Scientist: The target is a cytosolic protein from Bacillus, possibly just one domain of it. The site is mostly beta strands, with some adjoining loops, and the binder has two helices and 64 residues.

Target sequence: MTLGQKFKRFMSNHTETSDEHPVSELKSHYYKSTNAQVFQALEAMLSGHASYQVTSVSAERGEISANISMPKKAFLVATVISIRPFETAVDFNVTTETALPTDFGYSEKTVFSLYDELDKQLPRIDRS

Starting binder: MTEYELLEIYLKERRALLRKYSKAAVQGGNGSPEIKAILKAMKEQDENYPAQKEYFKEKEKEAQ

Structure prediction before any mutation:
């Protein structure tokens, strides 16, 4: 990653994950779990978090959205997608509510924290 | 084009819509014209991709 790419990454208020993400820690996490198992864990995690207010839940589409109120206001969309019966990915999409061109890494740290918590609850698999 | 390829196209388009949604949510909030347009696009996508519905039904059956 070049210095210009590191600067652009830091000078952002939005973080999302994907299989093709150039930053390893922002590539999608996969779990050896069914779609329903992952979705239930994700919904429980978001609903139980004091700083989050779930605004939409669709098990059919595997989508959950939430407001994040603390420490900085942000909006979260989480997506659950199964490739195979026991190969289910979670993607996150977080945008921080700020007038500044940067959130000082807040959205990125939020994604890392969400994945760290999910990885403790679900059997994470490596993708090859 | 296979159903798997159609699902991949659907998911790529959906991810782009969800990106726009999260950015608009922090800028304008509920009721903004942009939010309404994005929600309409997502509803139309859901109605126009019936193969995606069959895919999610199959995945939910595997959870039982």
């Amino acid at each position: 990653m070049t210095l210009g790419q590191k600067f652009k990454r830091f000078m952002s208020n939005h973080t999302e994950t994907s299989d093709e993400h150039p930053v390893s820690e922002l590539k999608s996490h996969y779990y050896k779990s069914t779609n329903a198992q992952v979705f239930q864990a994700l919904e429980a995690m978001l609903s139980g978090h004091a700083s989050y207010q779930v605004t939409s839940v669709s098990a059919e589409r595997g989508e959950i959205s939430a407001n994040i109120s603390m420490p900085k206001k942000a909006f979260l969309v989480a997506t659950v997608i199964s490739i195979r019966p026991f190969e289910t990915a979670v993607d996150f999409n977080v945008t921080t509510e700020t007038a500044l061109p940067t959130d000082f890494g807040y959205s990125e740290k939020t994604v890392f924290s969400l994945y760290d918590e999910l990885d403790k609850q679900l059997p994470r698999i490596d993708r090859s | 084009m296979t159903e798997y390829e159609l699902l991949e196209i659907y998911l790529k388009e959906r991810r782009a819509l969800l990106r726009k949604y999260s950015k608009a949510a922090v800028q304008g909030g509920n009721g903004s014209p942009e939010i309404k347009a994005i929600l309409k696009a997502m509803k139309e996508q859901d109605e126009n991709y019936p193969a995606q519905k069959e895919y999610f039904k199959e995945k939910e059956k595997e959870a039982q």

How do they meet?

Colleague: The binder's first helix lies along the strands, and its second reaches target R61. All structures and effects on binding here are computed predictions, not measurements.

Scientist: Every change is to the binder. In the opening round, could L11F, R15H, S22D and Y55F weaken the interaction?

Colleague: Yes, the prediction is far weaker, with no reliable pose. L11 and R15 only graze the target and Y55 has no lasting contact, but S22 hydrogen-bonds to target N93 and T95. A charged aspartate may fit poorly there, though no change is isolated.

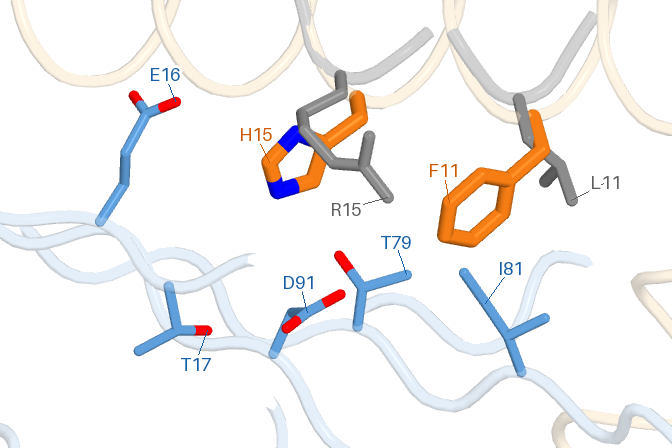
L11F and R15H overlaid on the earlier pose near target E16, I81 and D91, with old side chains gray, new ones orange and target residues blue. In every panel, a dashed line is a polar contact in that particular model; a bond that most other predictions lack is treated as absent in the text.

Scientist: Say what Y10F, S22G, Y55E and F56W do.

Colleague: They loosen the predicted interaction greatly, leaving the placement uncertain. Y10 only brushes target R61, and Y55 and F56 make no regular contact. Glycine removes the hydroxyl of S22 and tends to destabilize helices, making it a plausible suspect.

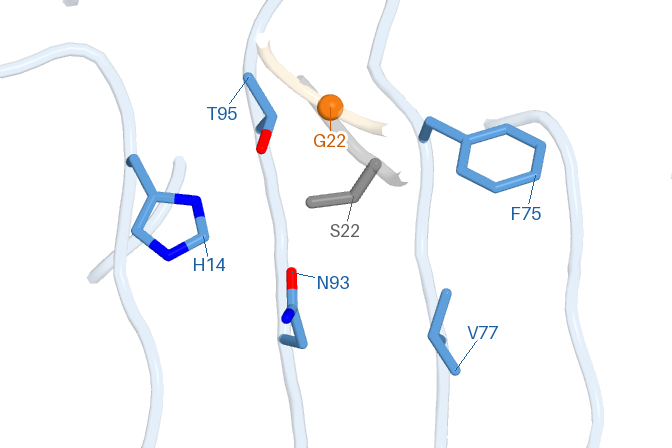
S22G overlaid on the earlier pose near target N93 and T95.

Scientist: True or false: L11R strengthens binding.

Colleague: True, predicted binding improves, and this becomes the running best. Leucine hardly reaches target I81. Arginine rests against it, forms salt bridges with target D19 and D91, and hydrogen-bonds to target Y30. Its long stem and charged tip seem to suit a greasy spot beside acids. The binder also shifts, bringing its L7 against target I83.

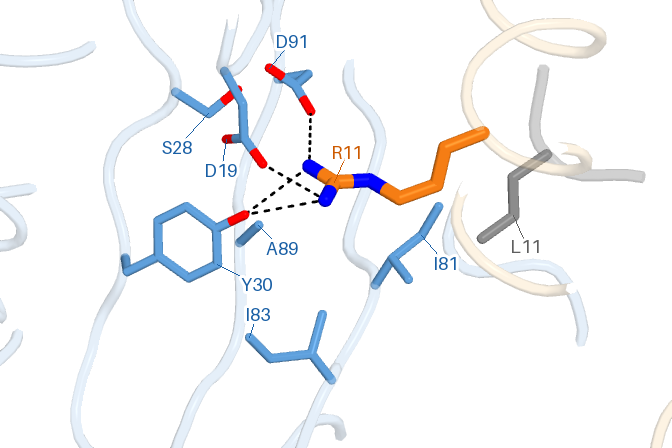
L11R among target D19, Y30, I81 and D91.

Scientist: Does binding survive E8Y, R11V, R15N and A25M intact?

Colleague: No, it is predicted to weaken. Y8 trades a position near like charges for a hydrogen bond to target E20, and M25 touches target F75 as alanine does. But V11 keeps only target I81, and N15 gives up arginine's contacts with target E16, S18 and E20. The lost salt bridges probably outweigh any gain.

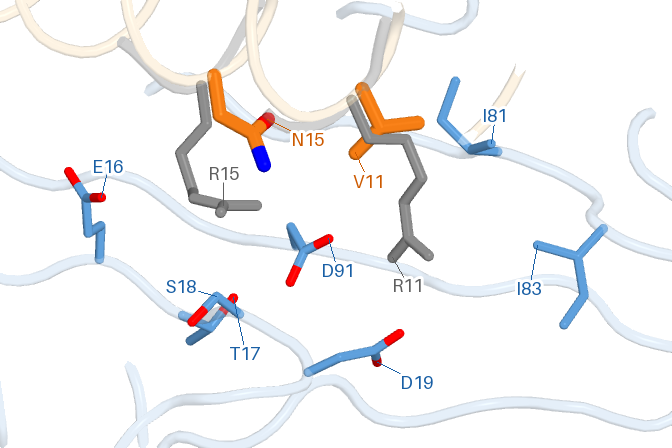
R11V and R15N near target E16, S18, D19, I81 and D91.

Scientist: Could R11A alone weaken the interaction?

Colleague: Yes, severely, and the prediction settles on no dependable pose. Alanine presumably loses both arginine's polar bonds and the reach toward target I81 that leucine and valine retain.

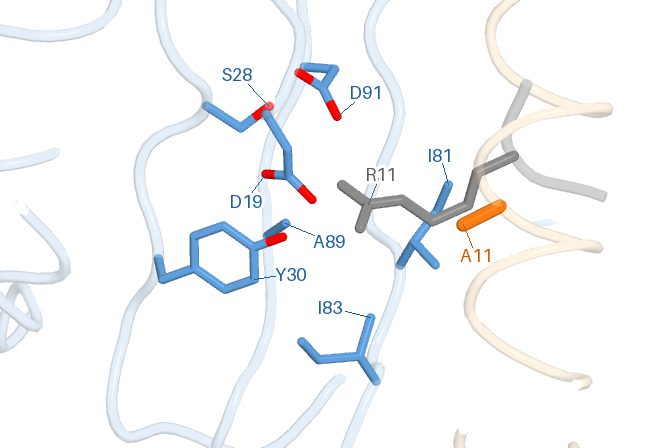
R11A near target D19, Y30, I81 and D91.

Scientist: Say what A25M does by itself.

Colleague: Nothing notable; the modelled interaction holds. Both side chains touch target F75, and the longer one finds no new partner.

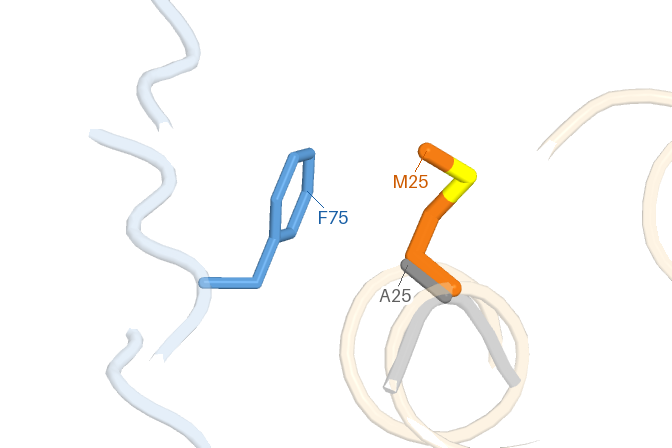
A25M beside target F75.

Scientist: True or false: L7I, L18H, R19L and Y21N strengthen binding.

Colleague: False; predicted binding is much weaker, without a trustworthy pose. In the running best, L7 meets target I81 and I83, L18 target V77, and Y21 target F75, while R19 touches target H14 and pairs with E16. Putting polar groups on greasy contacts and removing a salt bridge could each hurt.

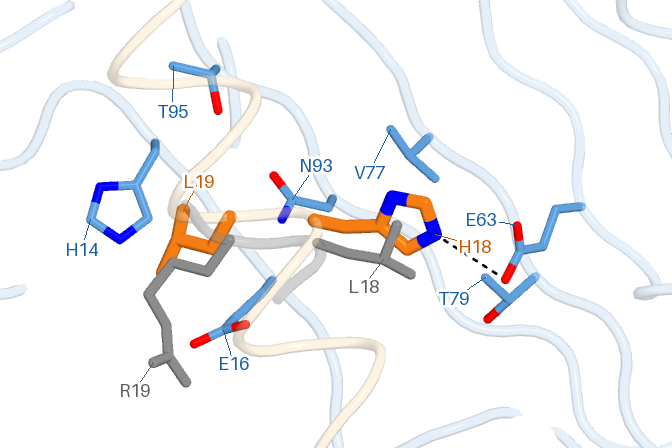
L18H and R19L near target H14, E16 and V77.

Scientist: Does binding survive R14L intact?

Colleague: Yes, it is predicted to stay about level. Arginine pairs with target E63 but sits near the positive target R61, so losing both effects may even out. Leucine skims target E63, T79 and I81, and the binder shifts, gaining some contacts and losing others. R14 stays.

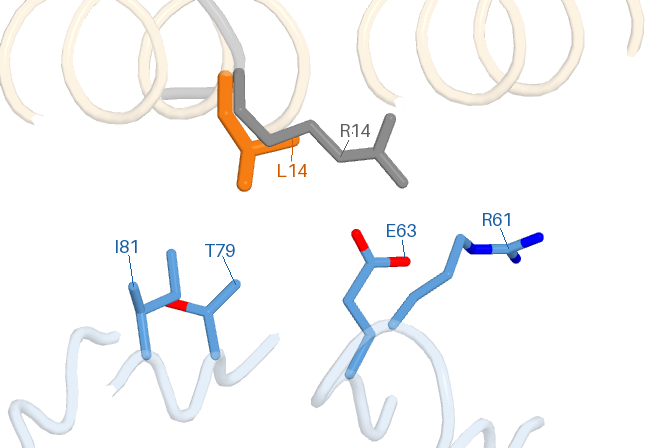
R14L near target R61, E63, T79 and I81.

Scientist: Could D46S, in the second helix, weaken the interaction?

Colleague: Unlikely; the prediction is stronger, giving a new running best. Serine still touches target R61 but loses the salt bridge, so the local contacts don't explain the gain. It may come from elsewhere: binder R15 now pairs with target E16, L18 meets target N93, and V26 meets target F75.

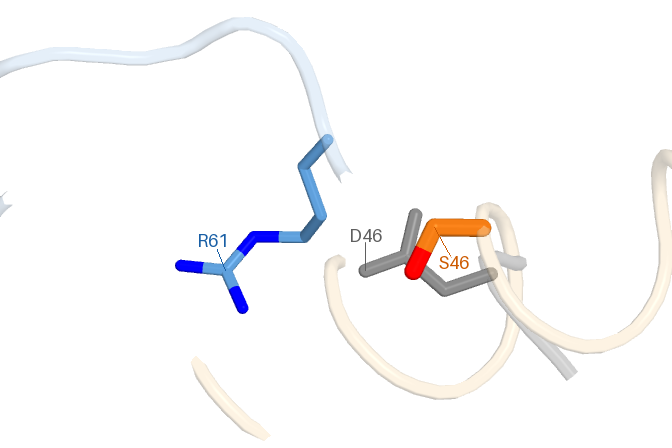
D46S beside target R61.

Scientist: Say what L7I, Y21F, Q27A and A51R do.

Colleague: They loosen the modelled interaction. I7 adds target I81 to its contact with I83, and positions 27 and 51 stay out of steady contact. F21 keeps target F75 but loses the V77 contact tyrosine now makes, and binder L18 and V26 lose their recent gains. That thinner packing may be the cost.

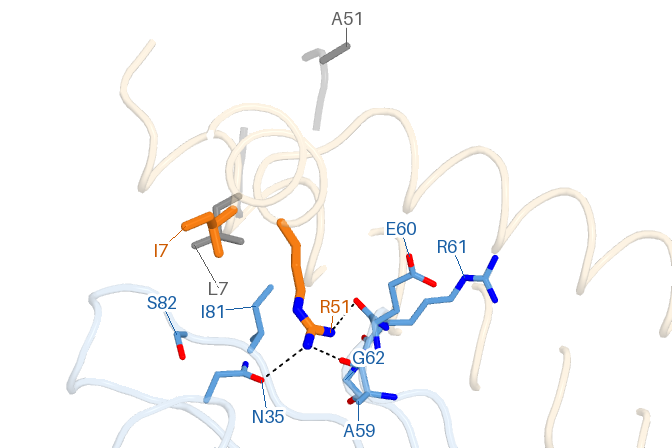
L7I and A51R with target R61, I81 and S82 among the residues nearby.

Scientist: True or false: V26N strengthens binding.

Colleague: False; predicted binding falls sharply, and no convincing pose remains. Valine nestles against target F75, T95 and E97. Asparagine is of similar size but polar, which suggests this spot needs nonpolar packing.

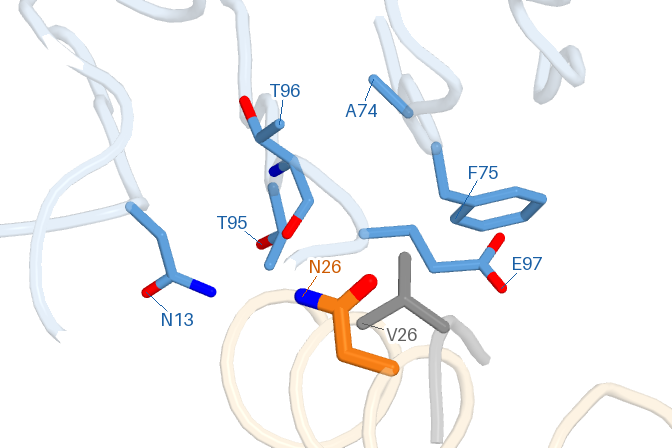
V26N overlaid on the earlier pose near target F75, T95 and E97.

Scientist: Does binding survive Y10F, R11E, R14L and K23W intact?

Colleague: No, it is far weaker in the prediction, with the pose unresolved. Y10 grazes target I81, K23 touches target H14, and R14L alone is tolerated in an earlier round. The likeliest culprit is E11, which would put a negative charge where arginine pairs with target D19 and D91.

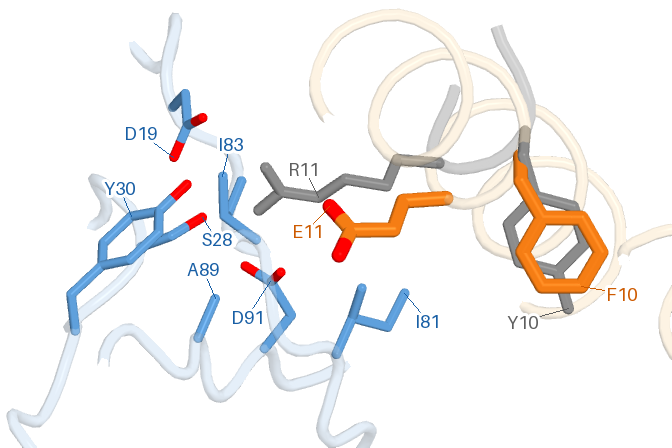
R11E and Y10F overlaid on the earlier pose near target D19, Y30, I81 and D91.

Scientist: Could A25M weaken the interaction now that S46 is present?

Colleague: Unlikely; predicted binding stays similar. Methionine again just touches target F75. Binder L18 loses target N93 and V26 loses target F75, apparently at little cost, which casts doubt on how much those contacts matter. The running best stands.

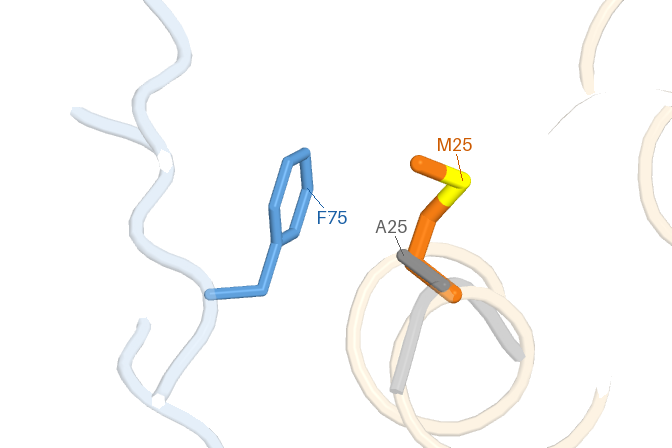
A25M next to target F75.

Scientist: Say what Y21L does.

Colleague: It loosens the predicted interaction. Tyrosine spans target F75 and V77, whereas leucine reaches only F75. Phenylalanine shows the same loss in its round, so tyrosine's full length may matter more than just having a ring.

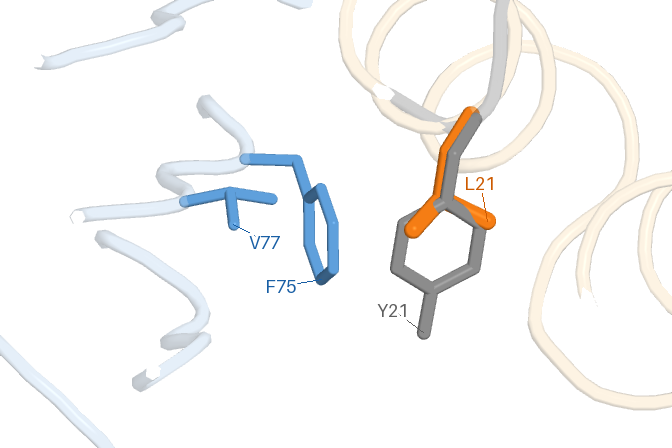
Y21L beside target F75 and V77.

Scientist: True or false: R11M, L18Q, R19Y and K23A strengthen binding.

Colleague: False; binding is expected to be much weaker, and no firm pose emerges. The changes remove the charges that pair R11 with target D19 and D91 and R19 with target E16. They also put a polar group by target V77 and shorten a side chain touching target H14. The blame can't be apportioned.

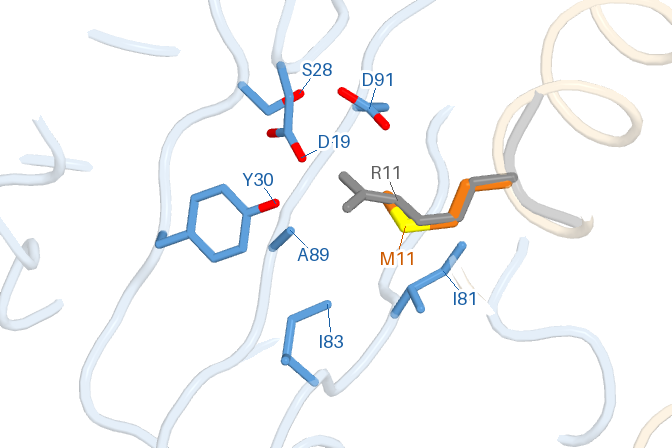
R11M near target D19, Y30, I81 and D91.

Scientist: Does binding survive E8M, A25M, G29K and K43D intact?

Colleague: Yes, and it is predicted to improve, so all four enter the running best. Where lysine has no steady partner, D43 forms a salt bridge with target R61. M8 lightly touches target D19 and I83, removing a negative charge near an acidic loop. M25 stays on target F75, and loop position 29 remains uninvolved. The changes at 8 and 43 are plausible contributors, but neither is tried alone.

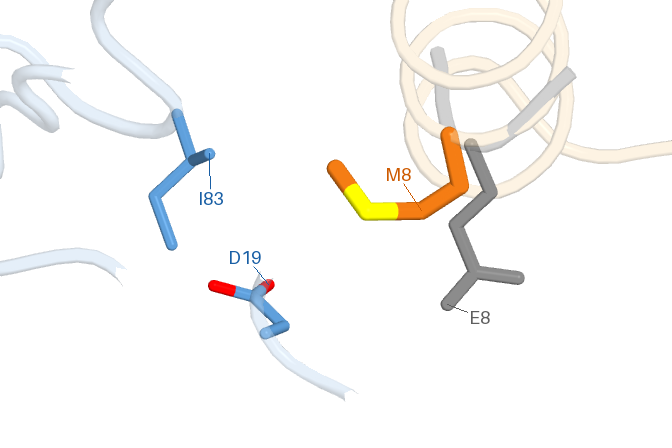
E8M near target D19 and I83.

Scientist: Could M8F, R11Y, R14K and K23E weaken the interaction?

Colleague: Yes, greatly, in the prediction, and the binder shifts. F8 meets target E20, and K14 keeps the salt bridge to target E63 while adding a hydrogen bond to the target's R61 backbone. But Y11 retains only target I81, and E23 loses target H14. Losing the polar bonds of R11 probably matters, as other rounds suggest.

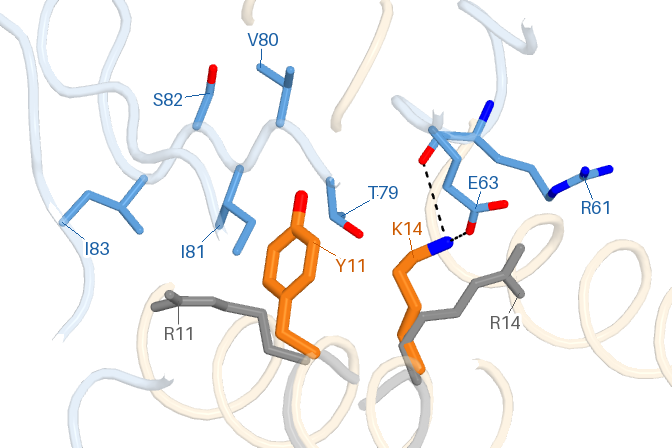
R11Y and R14K near target R61, E63, T79 and I81.

Scientist: Which design is best overall?

Colleague: The one carrying L11R, D46S, E8M, A25M, G29K and K43D. Its modelled interface is confident, and its predicted binding is far better than the start's.

Final binder: MTEYELLMIYRKERRALLRKYSKAMVQGKNGSPEIKAILKAMDEQSENYPAQKEYFKEKEKEAQ

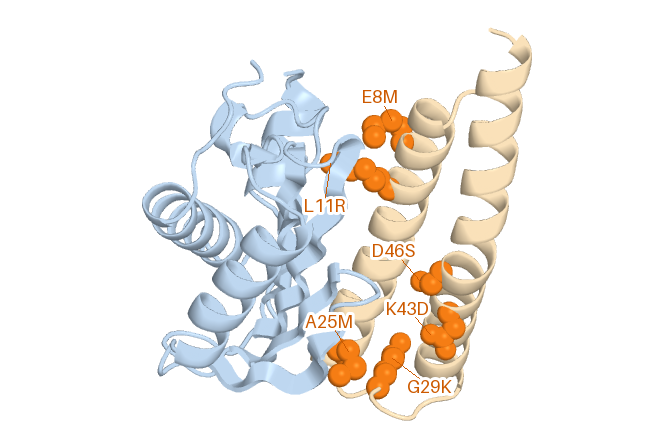
The final complex, with the target pale blue, the binder pale orange and the changed side chains as orange spheres.

Scientist: So what does this target want from a binder?

Colleague: The predictions favor a helix that combines positive charges with nonpolar packing. Arginine at binder position 11 has the clearest support, reaching target D19, D91, Y30 and I81 together. Single changes also favor tyrosine at 21 and nonpolar valine at 26, around target F75, and serine over aspartate at 46.

With evidence only from grouped changes, they favor keeping binder R15 and R19 by target E16, L7 and L18 on nonpolar patches, and S22 by target N93 and T95, along with an acid at 43 facing target R61. Position 14 tolerates leucine, and 25 takes alanine or methionine. The things to avoid are giving up the arginine at 11, shortening the side chain at 21 and making 26 polar.